# Substitutions in a nanobody against a TPR protein

The target, a tetratricopeptide (TPR) repeat protein from Nonomuraea: MNNLGLALREVRRFEEAIAAHEQATAIHREVGDRHAEGRALNNVGIALQQVWRFEEAIASHQQAATIFEAFGDHYSRDIALANLAEDRRLRDE

The starting nanobody: QVQLQESGGGLVQPGGSLRLSCAASGLISDRYATSWYRQAPGKERELVATTRSRSGSTQYADSVKGRFTISRDNAKNTVSLQMNSLKPEDTAVYYCNLEELVDGRLYDYWGQGTQVTVSS

Predicted complex (target, then binder):
């Protein structure tokens, strides 16, 4: 497998992870599990960052941080905010 | 695989004390937070206390401040919740939760829960 084929396979893996996390986010929202929704949004944001979808990553990390703040989970909020800052840094390079 | 083992629940009179313990194994990161949650019948699960692995910083729900103390033994990867001045309102199943940070992603693990009952 050449380097282009390896790179395309990696992008496909992240896109599949994005779809899985987005489905998990919707399920957690429907059942009212706010903390799980925040974690799924954080993790989908990381996957979006890996495929250079920075505006979507920023939005996902912001939503996660908002959820964690409202839940009172400052640890997870700080993680989501740090990931948000990294999204912005990478976008602006 | 992270595994959590809880202990220390039980029945206690109002005003009494209990100490919960949560031992963790299988961690692959040194960045994580360990929390205690509780859930009373018919209520949503609520965060009670958190401590962070690196900084050791703590956070408490307003309802338990001054009565509960979370502490860590890093050498044993064990987190304890000292619960003093217990009230009937503290009756709940208490869950140990660990959130592990791996490459920016959050993964959580839960204990099976331990019952705390505060009754005359």
């Amino acid at each position: 497998m050449n380097n282009l084929g390896l790179a395309l396979r990696e992008v496909r893996r992240f896109e599949e992870a994005i779809a899985a996390h987005e489905q998990a986010t919707a399920i957690h929202r429907e059942v009212g599990d706010r903390h799980a929704e925040g974690r799924a949004l954080n993790n989908v944001g990381i996957a979006l960052q890996q495929v250079w979808r920075f505006e979507e990553a920023i939005a996902s990390h912001q939503q996660a941080a908002t959820i964690f703040e409202a839940f009172g989970d400052h640890y997870s909020r700080d993680i989501a905010l740090a990931n948000l800052a990294e999204d912005r840094r990478l976008r602006d390079e | 695989q992270v595994q959590l083992q809880e202990s220390g629940g039980g029945l206690v009179q109002p005003g009494g004390s209990l100490r919960l313990s949560c031992a963790a194994s299988g961690l692959i990161s040194d960045r994580y937070a360990t929390s205690w949650y509780r859930q009373a019948p018919g209520k949503e699960r609520e965060l009670v206390a958190t401590t962070r692995s690196r900084s050791g910083s703590t956070q408490y729900a307003d309802s338990v401040k001054g009565r509960f103390t979370i502490s860590r033994d890093n050498a044993k990867n064990t987190v304890s919740l000292q619960m003093n001045s217990l009230k009937p309102e503290d009756t709940a199943v208490y869950y140990c939760n660990l959130e592990e940070l791996v490459d920016g992603r959050l993964y959580d693990y839960w204990g099976q829960g331990t019952q705390v009952t505060v009754s005359s």

The site is mostly helical. In the starting model, the binder's CDR3 lies against target H35, R39, N42, N43, I46, F68, S76, I79 and N83, while CDR1 and CDR2 meet the stretch from target G72 to D78. Numbering is sequential along each chain, not by an antibody scheme.

All structures and binding outcomes here are computed, and none has been measured. Each mutant is made from, and compared with, the incumbent, meaning the best design so far. Substitutions always refer to the binder.

## Around target Y75 and I79

Q: Imagine the starting binder with only L101F, in CDR3. How does its affinity compare?

A: Predicted affinity is much lower. L101 rests against target I79, but with phenylalanine no reliable complex emerges. Both side chains are hydrophobic, so the ring's bulk is the likely problem.

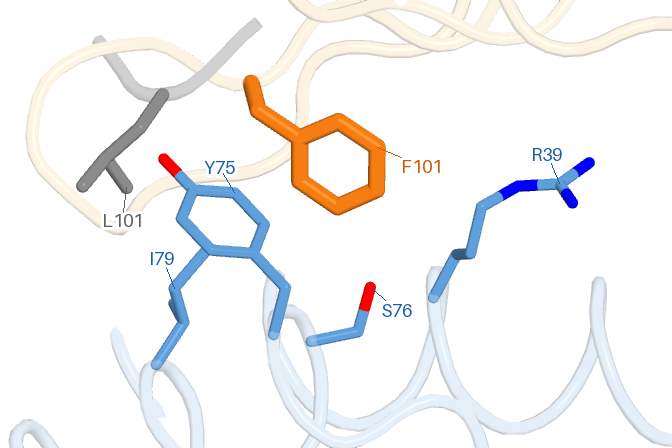
L101F beside target R39, Y75, S76 and I79, with the old side chain gray, the new one orange and target residues blue. The close-ups each come from a single predicted structure, whose polar contacts are dashed; some don't hold up in repeat predictions, and the text doesn't count them.

Q: What do A33L in CDR1, R52A in CDR2 and E99M in CDR3 together do to target engagement?

A: Engagement is probably far weaker. A33 and R52 lie against target Y75, R52 forms a salt bridge with target D78, and E99 hydrogen-bonds to target H35 and S76. The mutant gives up both charged groups and has no dependable placement, but the blame cannot be divided.

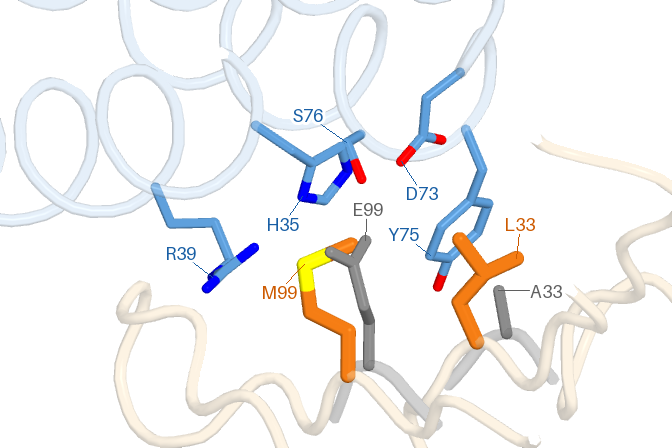
E99M and A33L with target H35, R39, D73, Y75 and S76.

Q: Does Y32L, in CDR1, leave binding better or worse?

A: Much worse, by prediction. Y32 only grazes target Y75, yet the leucine mutant cannot be docked with confidence. So faint a contact does not explain this; the tyrosine may support the binder's own loops.

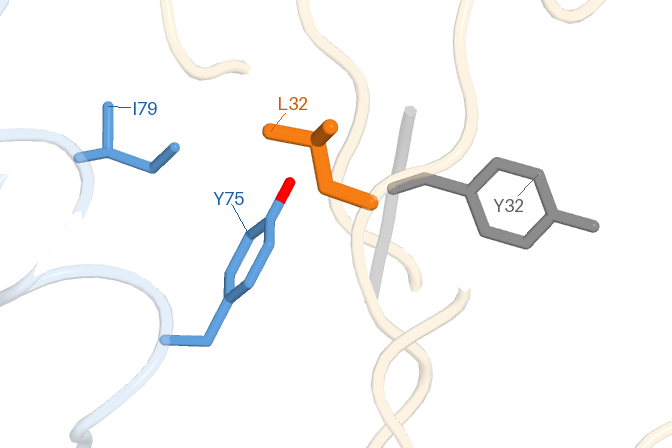
Y32L, laid onto the earlier design's pose, near target Y75 and I79.

Q: Can I order L106F, in CDR3, without losing binding?

A: No, predicted binding drops sharply. L106 nestles among target F68, S76 and I79, and its backbone hydrogen-bonds to target N43. Phenylalanine gives no trustworthy complex, suggesting that the space suits a leucine better than a rigid ring.

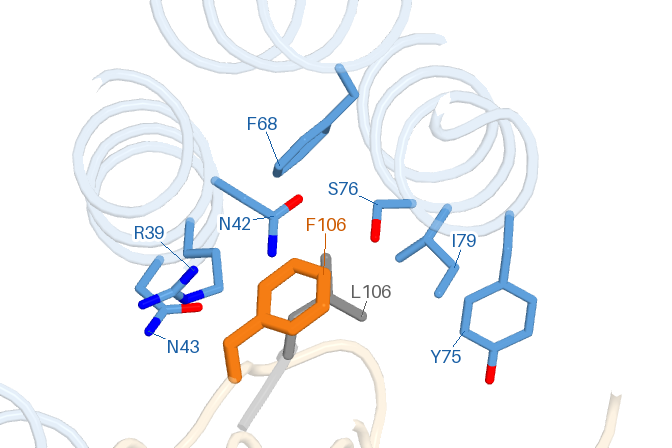
L106F among target R39, N42, N43, F68, Y75, S76 and I79.

Q: Suppose the only change is L101S. How does affinity compare?

A: Predicted affinity is higher, and this mutant becomes the incumbent. Serine trades leucine's packing on target I79 for a light touch on I79 and Y75, while binder R31 gains a backbone hydrogen bond to Y75. Serine beats leucine, which beats phenylalanine, so a smaller residue may let the loops settle closer.

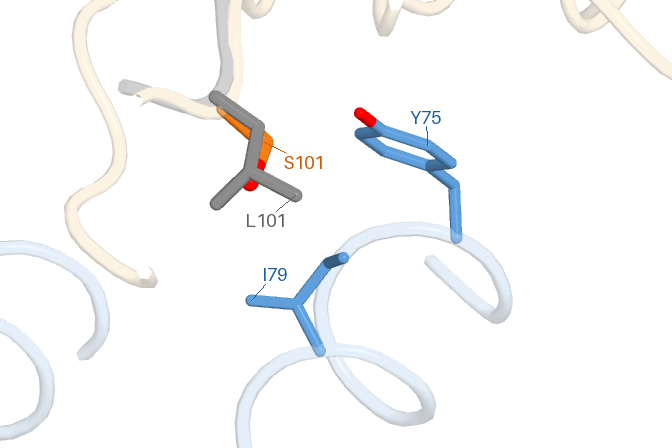
L101S beside target Y75 and I79.

Q: Predict the effect of R52Y on engagement.

A: Probably little change, so the incumbent keeps R52. Tyrosine still lies against target Y75 but loses the salt bridge to target D78, while binder S101 gains a backbone hydrogen bond to Y75. Either the bridge contributes little or the new bond offsets its loss.

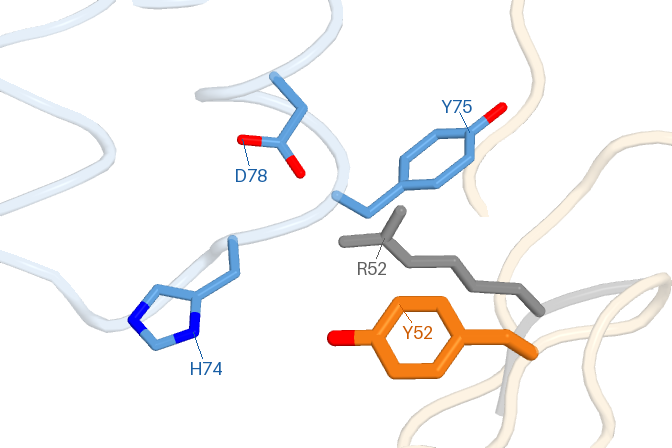
R52Y with target H74, Y75 and D78.

## CDR3 and the surrounding loops

Q: Is binding better or worse with A33L, R52N and, in CDR3, G104R?

A: Far worse, in the prediction, with no credible docking. Beyond altering the residues against target Y75, this mutant replaces a glycine whose backbone hydrogen-bonds to target N42 and N83. Glycine allows turns that other residues resist, but any of these substitutions could be responsible.

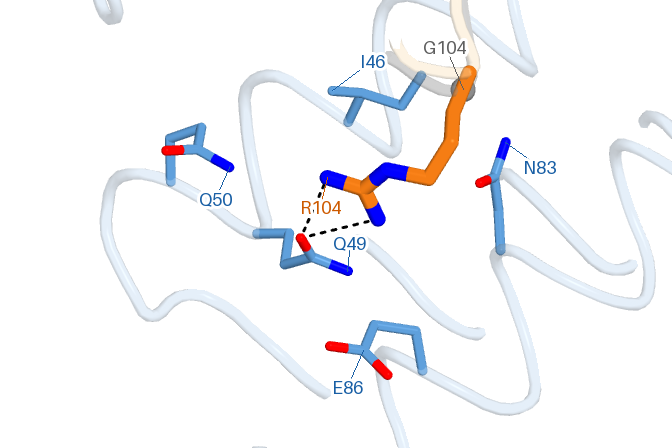
G104R near target I46, Q49, Q50, N83 and E86.

Q: Is it safe to order E99Q, S101L and D103G together, all in CDR3?

A: No, binding is expected to fall steeply. Q99 keeps the hydrogen bond to target S76 and replaces an awkward like-charge pairing with target D73 by another hydrogen bond. L101 packs against target I79 again, position 103 still just brushes target I46, and binder L106 loses the incumbent's contact with target R39. Undoing L101S plausibly contributes, though the effects are not separated.

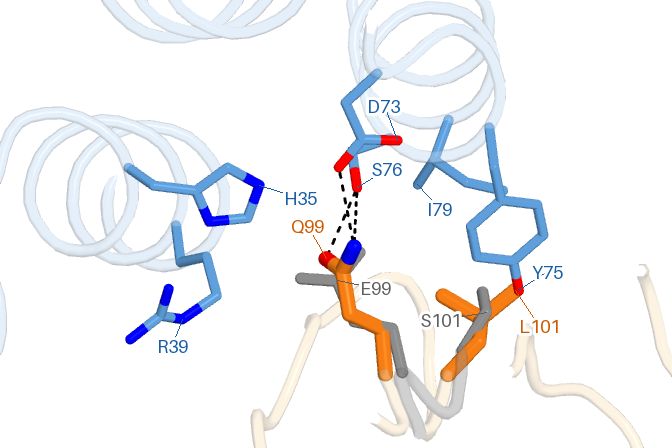
E99Q and S101L with target H35, R39, D73, Y75, S76 and I79.

Q: Picture the incumbent with only E99D. What happens to affinity?

A: Predicted affinity is lower. Like glutamate, aspartate touches target Y75, hydrogen-bonds to S76 and holds a negative charge near D73. Shortening the side chain leaves that mismatch in place, and the unchanged contacts do not explain the decline.

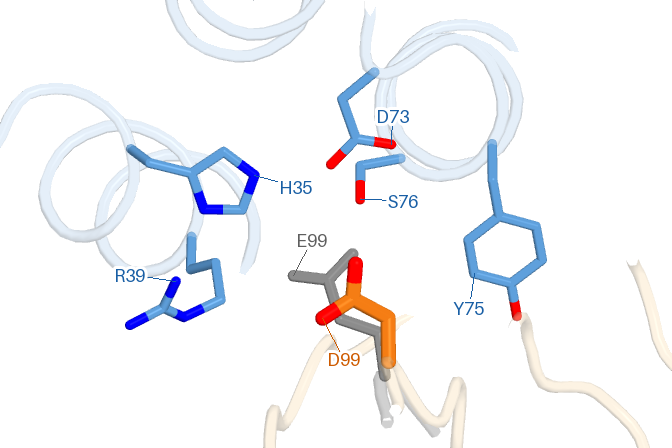
E99D with target H35, R39, D73, Y75 and S76.

Q: What follows from L106Y for target engagement?

A: Probably much weaker engagement. The incumbent's leucine is surrounded by target R39, N42, F68, S76 and I79, and tyrosine yields no convincing complex. Together with L106F, this suggests too little room for an aromatic ring.

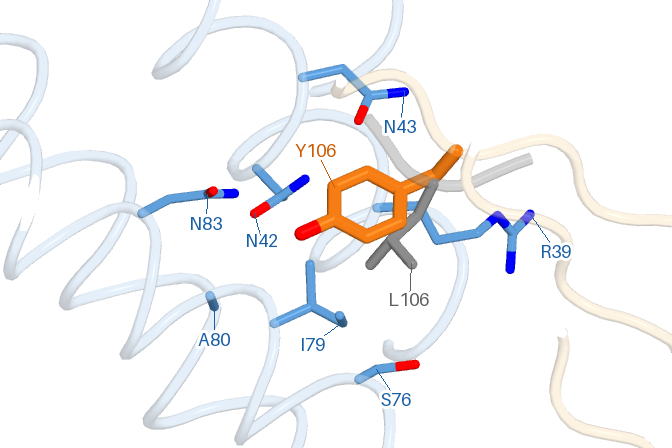
L106Y, laid onto the earlier design's pose, among target R39, N42, N43, S76, I79, A80 and N83.

Q: Does E99R help or hurt binding?

A: It hurts badly, by prediction. A positive charge might seem a good partner for target D73, but the mutant finds no reliable placement. Arginine may be too long for the space by target Y75 and S76, or be repelled by target R39.

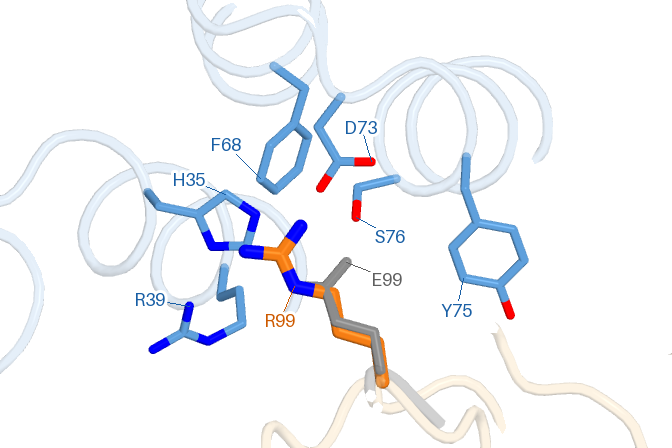
E99R, laid onto the earlier design's pose, with target H35, R39, F68, D73, Y75 and S76.

## Target R39, N43, I46 and H74

Q: Can I order Q59R in CDR2, with R105Y and D108M in CDR3, and keep binding?

A: Yes, predicted binding improves, and all three pass into the new incumbent. R59 keeps glutamine's contact with target H74 and its hydrogen bond to the target G72 backbone. Y105 lies on target N43 and I46, as arginine did. M108 still touches target R39 but gives up the salt bridge, and binder L106 loses its R39 contact. More nonpolar packing may help, although this mutant cannot credit any one substitution.

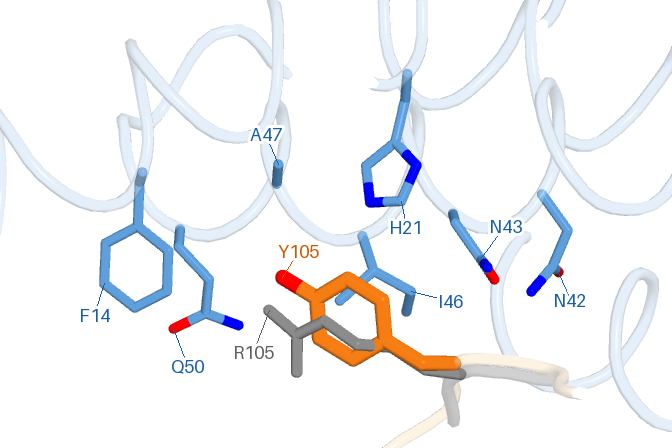
R105Y with target F14, H21, N42, N43, I46, A47 and Q50.

Q: Consider a version with Y32R, A33S and G104V. How does its affinity compare?

A: Predicted affinity is much lower, and no dependable complex forms. The mutant makes the CDR1 residues by target Y75 more polar and puts a branched side chain where glycine's backbone bonds to target N42 and N83. Either region could be at fault.

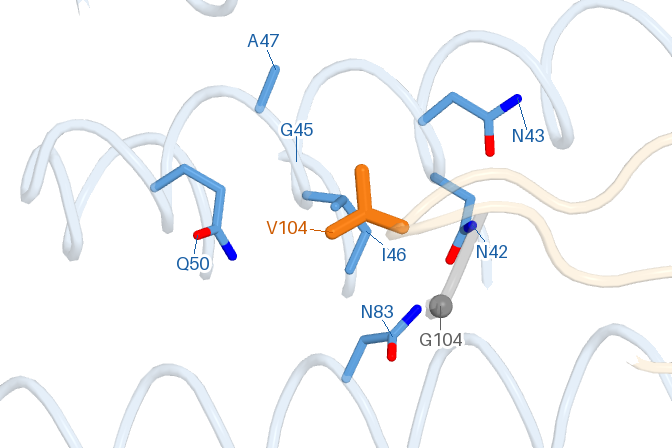
G104V, laid onto the earlier design's pose, near target N42, N43, G45, I46, A47, Q50 and N83.

Q: Predict how Y32M, G104S and Y105G together affect engagement.

A: It is probably far weaker, with the binder's placement left uncertain. This set removes the ring beside target Y75, the glycine by N42 and N83, and the ring covering N43 and I46. Lost packing and altered loop shape are both plausible causes.

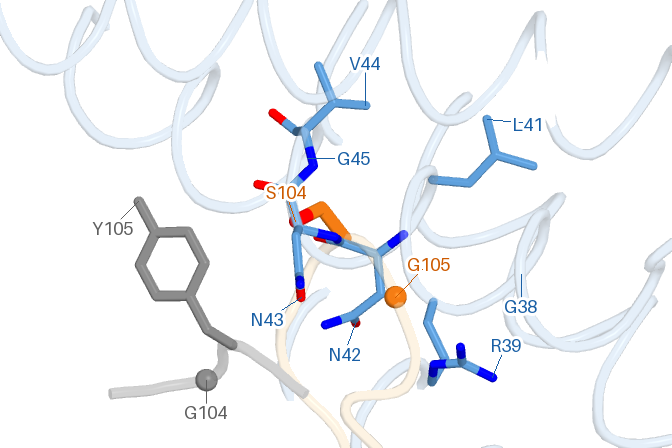
G104S and Y105G, laid onto the earlier design's pose, beside target G38, R39, L41, N42, N43, V44 and G45.

## From target H35 and D73 to I46

Q: Does E99S leave binding better or worse?

A: Better, by prediction, and it joins the incumbent. Serine keeps the contact with target Y75 and loses the hydrogen bond to S76, but no longer sets a negative charge beside D73. In the framework, binder Y37 now packs against and hydrogen-bonds to target H35, and binder L47 meets target G72, although binder R59 loses its bond to that glycine. Since aspartate and arginine both fare poorly, being small and uncharged seems to be what matters.

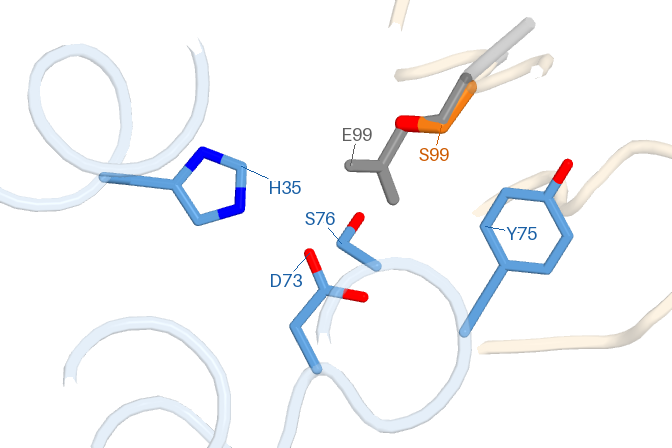
E99S with target H35, D73, Y75 and S76.

Q: Could I order Y105S without risking binding?

A: No, a large loss is expected. Tyrosine covers target N43 and I46, whereas serine scarcely reaches them or N42. The framework contacts of binder Y37 and L47 also vanish, suggesting that the ring helps seat the whole nanobody.

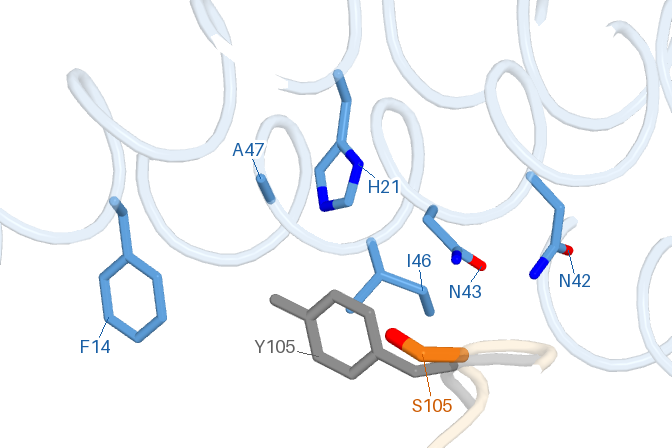
Y105S with target F14, H21, N42, N43, I46 and A47.

Q: Imagine S99H, Y105R and L106I together. How does affinity compare?

A: Predicted affinity is much lower. H99 adds contact with target H35 and a hydrogen bond to D73, R105 stays on target N43 and I46, and I106 keeps leucine's contacts while adding target R39. Yet binder Y37 and L47 lose their hold on target H35 and G72. Local gains need not improve the whole interface, and no single culprit is identified here.

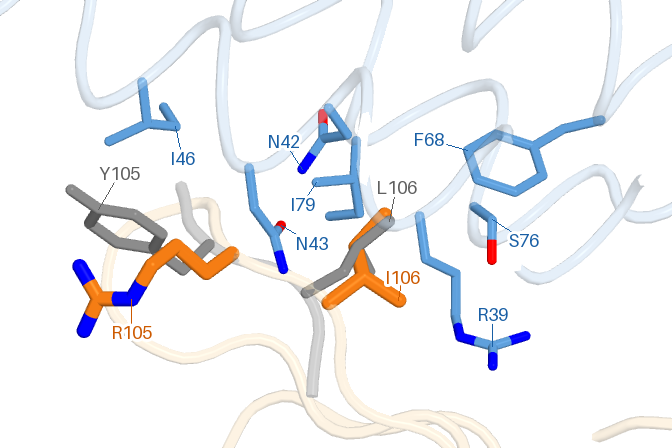
L106I and Y105R with target R39, N42, N43, I46, F68, S76 and I79.

Q: What does Y105R alone do to engagement?

A: Engagement is probably much weaker. Arginine touches target N43 and I46 just as tyrosine does, but the same framework contacts disappear. With Y105S, this suggests that a broad ring suits this surface better than a small or a flexible, charged side chain. This substitution could also account for the previous mutant's loss, leaving S99H and L106I unresolved.

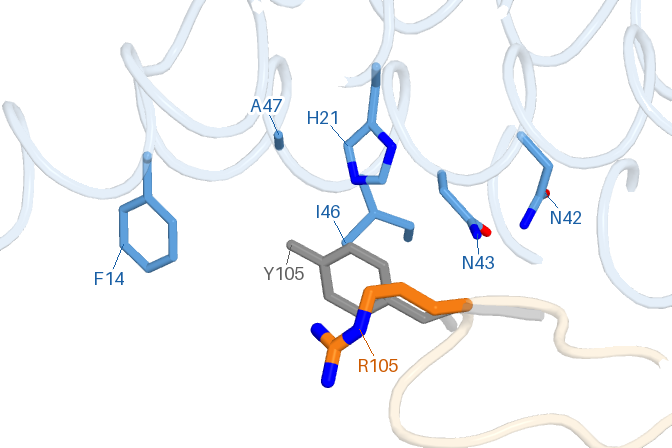
Y105R with target F14, H21, N42, N43, I46 and A47.

Q: Is binding better or worse with Y32V, R52Y and L106V?

A: Far worse, in the prediction, with no reliable complex. R52Y was about neutral in an earlier incumbent, so suspicion falls on losing the Y32 ring near target Y75, or on shortening L106 against target F68 and I79. Neither valine is tested alone.

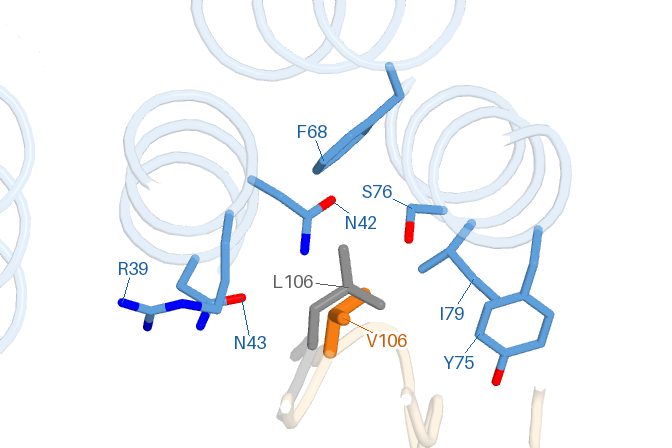
L106V, laid onto the earlier design's pose, among target R39, N42, N43, F68, Y75, S76 and I79.

## What this target wants

The best design carries Q59R, E99S, L101S, R105Y and D108M. Its predicted binding is far better than the starting nanobody's, and its interface is modelled with confidence.

Its sequence: QVQLQESGGGLVQPGGSLRLSCAASGLISDRYATSWYRQAPGKERELVATTRSRSGSTRYADSVKGRFTISRDNAKNTVSLQMNSLKPEDTAVYYCNLSESVDGYLYMYWGQGTQVTVSS

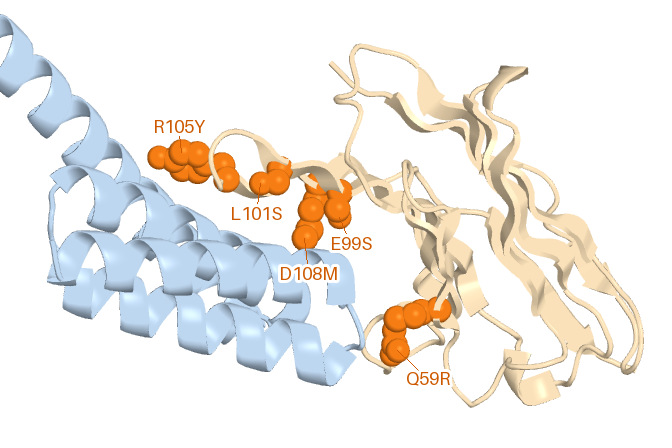
The whole final complex, with the target pale blue, the binder pale orange and the side chains that differ from the start as orange spheres.

The predictions favor an interface carried by binder positions 104 to 106: glycine with its backbone bonded to target N42 and N83, tyrosine spread over N43 and I46, and leucine tucked against F68, S76 and I79. The case for glycine is less certain, since it is only replaced in combinations.

Near target D73, Y75 and I79, they favor small, uncharged residues, with serine at both 99 and 101. Binder R31, A33 and R52 also meet target Y75, and position 52 accepts tyrosine. Binder Y32 is worth keeping despite its faint contact. At the edges, binder Y37 holds target H35, R59 meets H74, and M108 lies on H35, R39 and F68, though the individual value of these contacts is untested.

The predictions argue against charge at 99, bulk at 101, aromatic rings at 106, and trading the tyrosine at 105 for serine or arginine.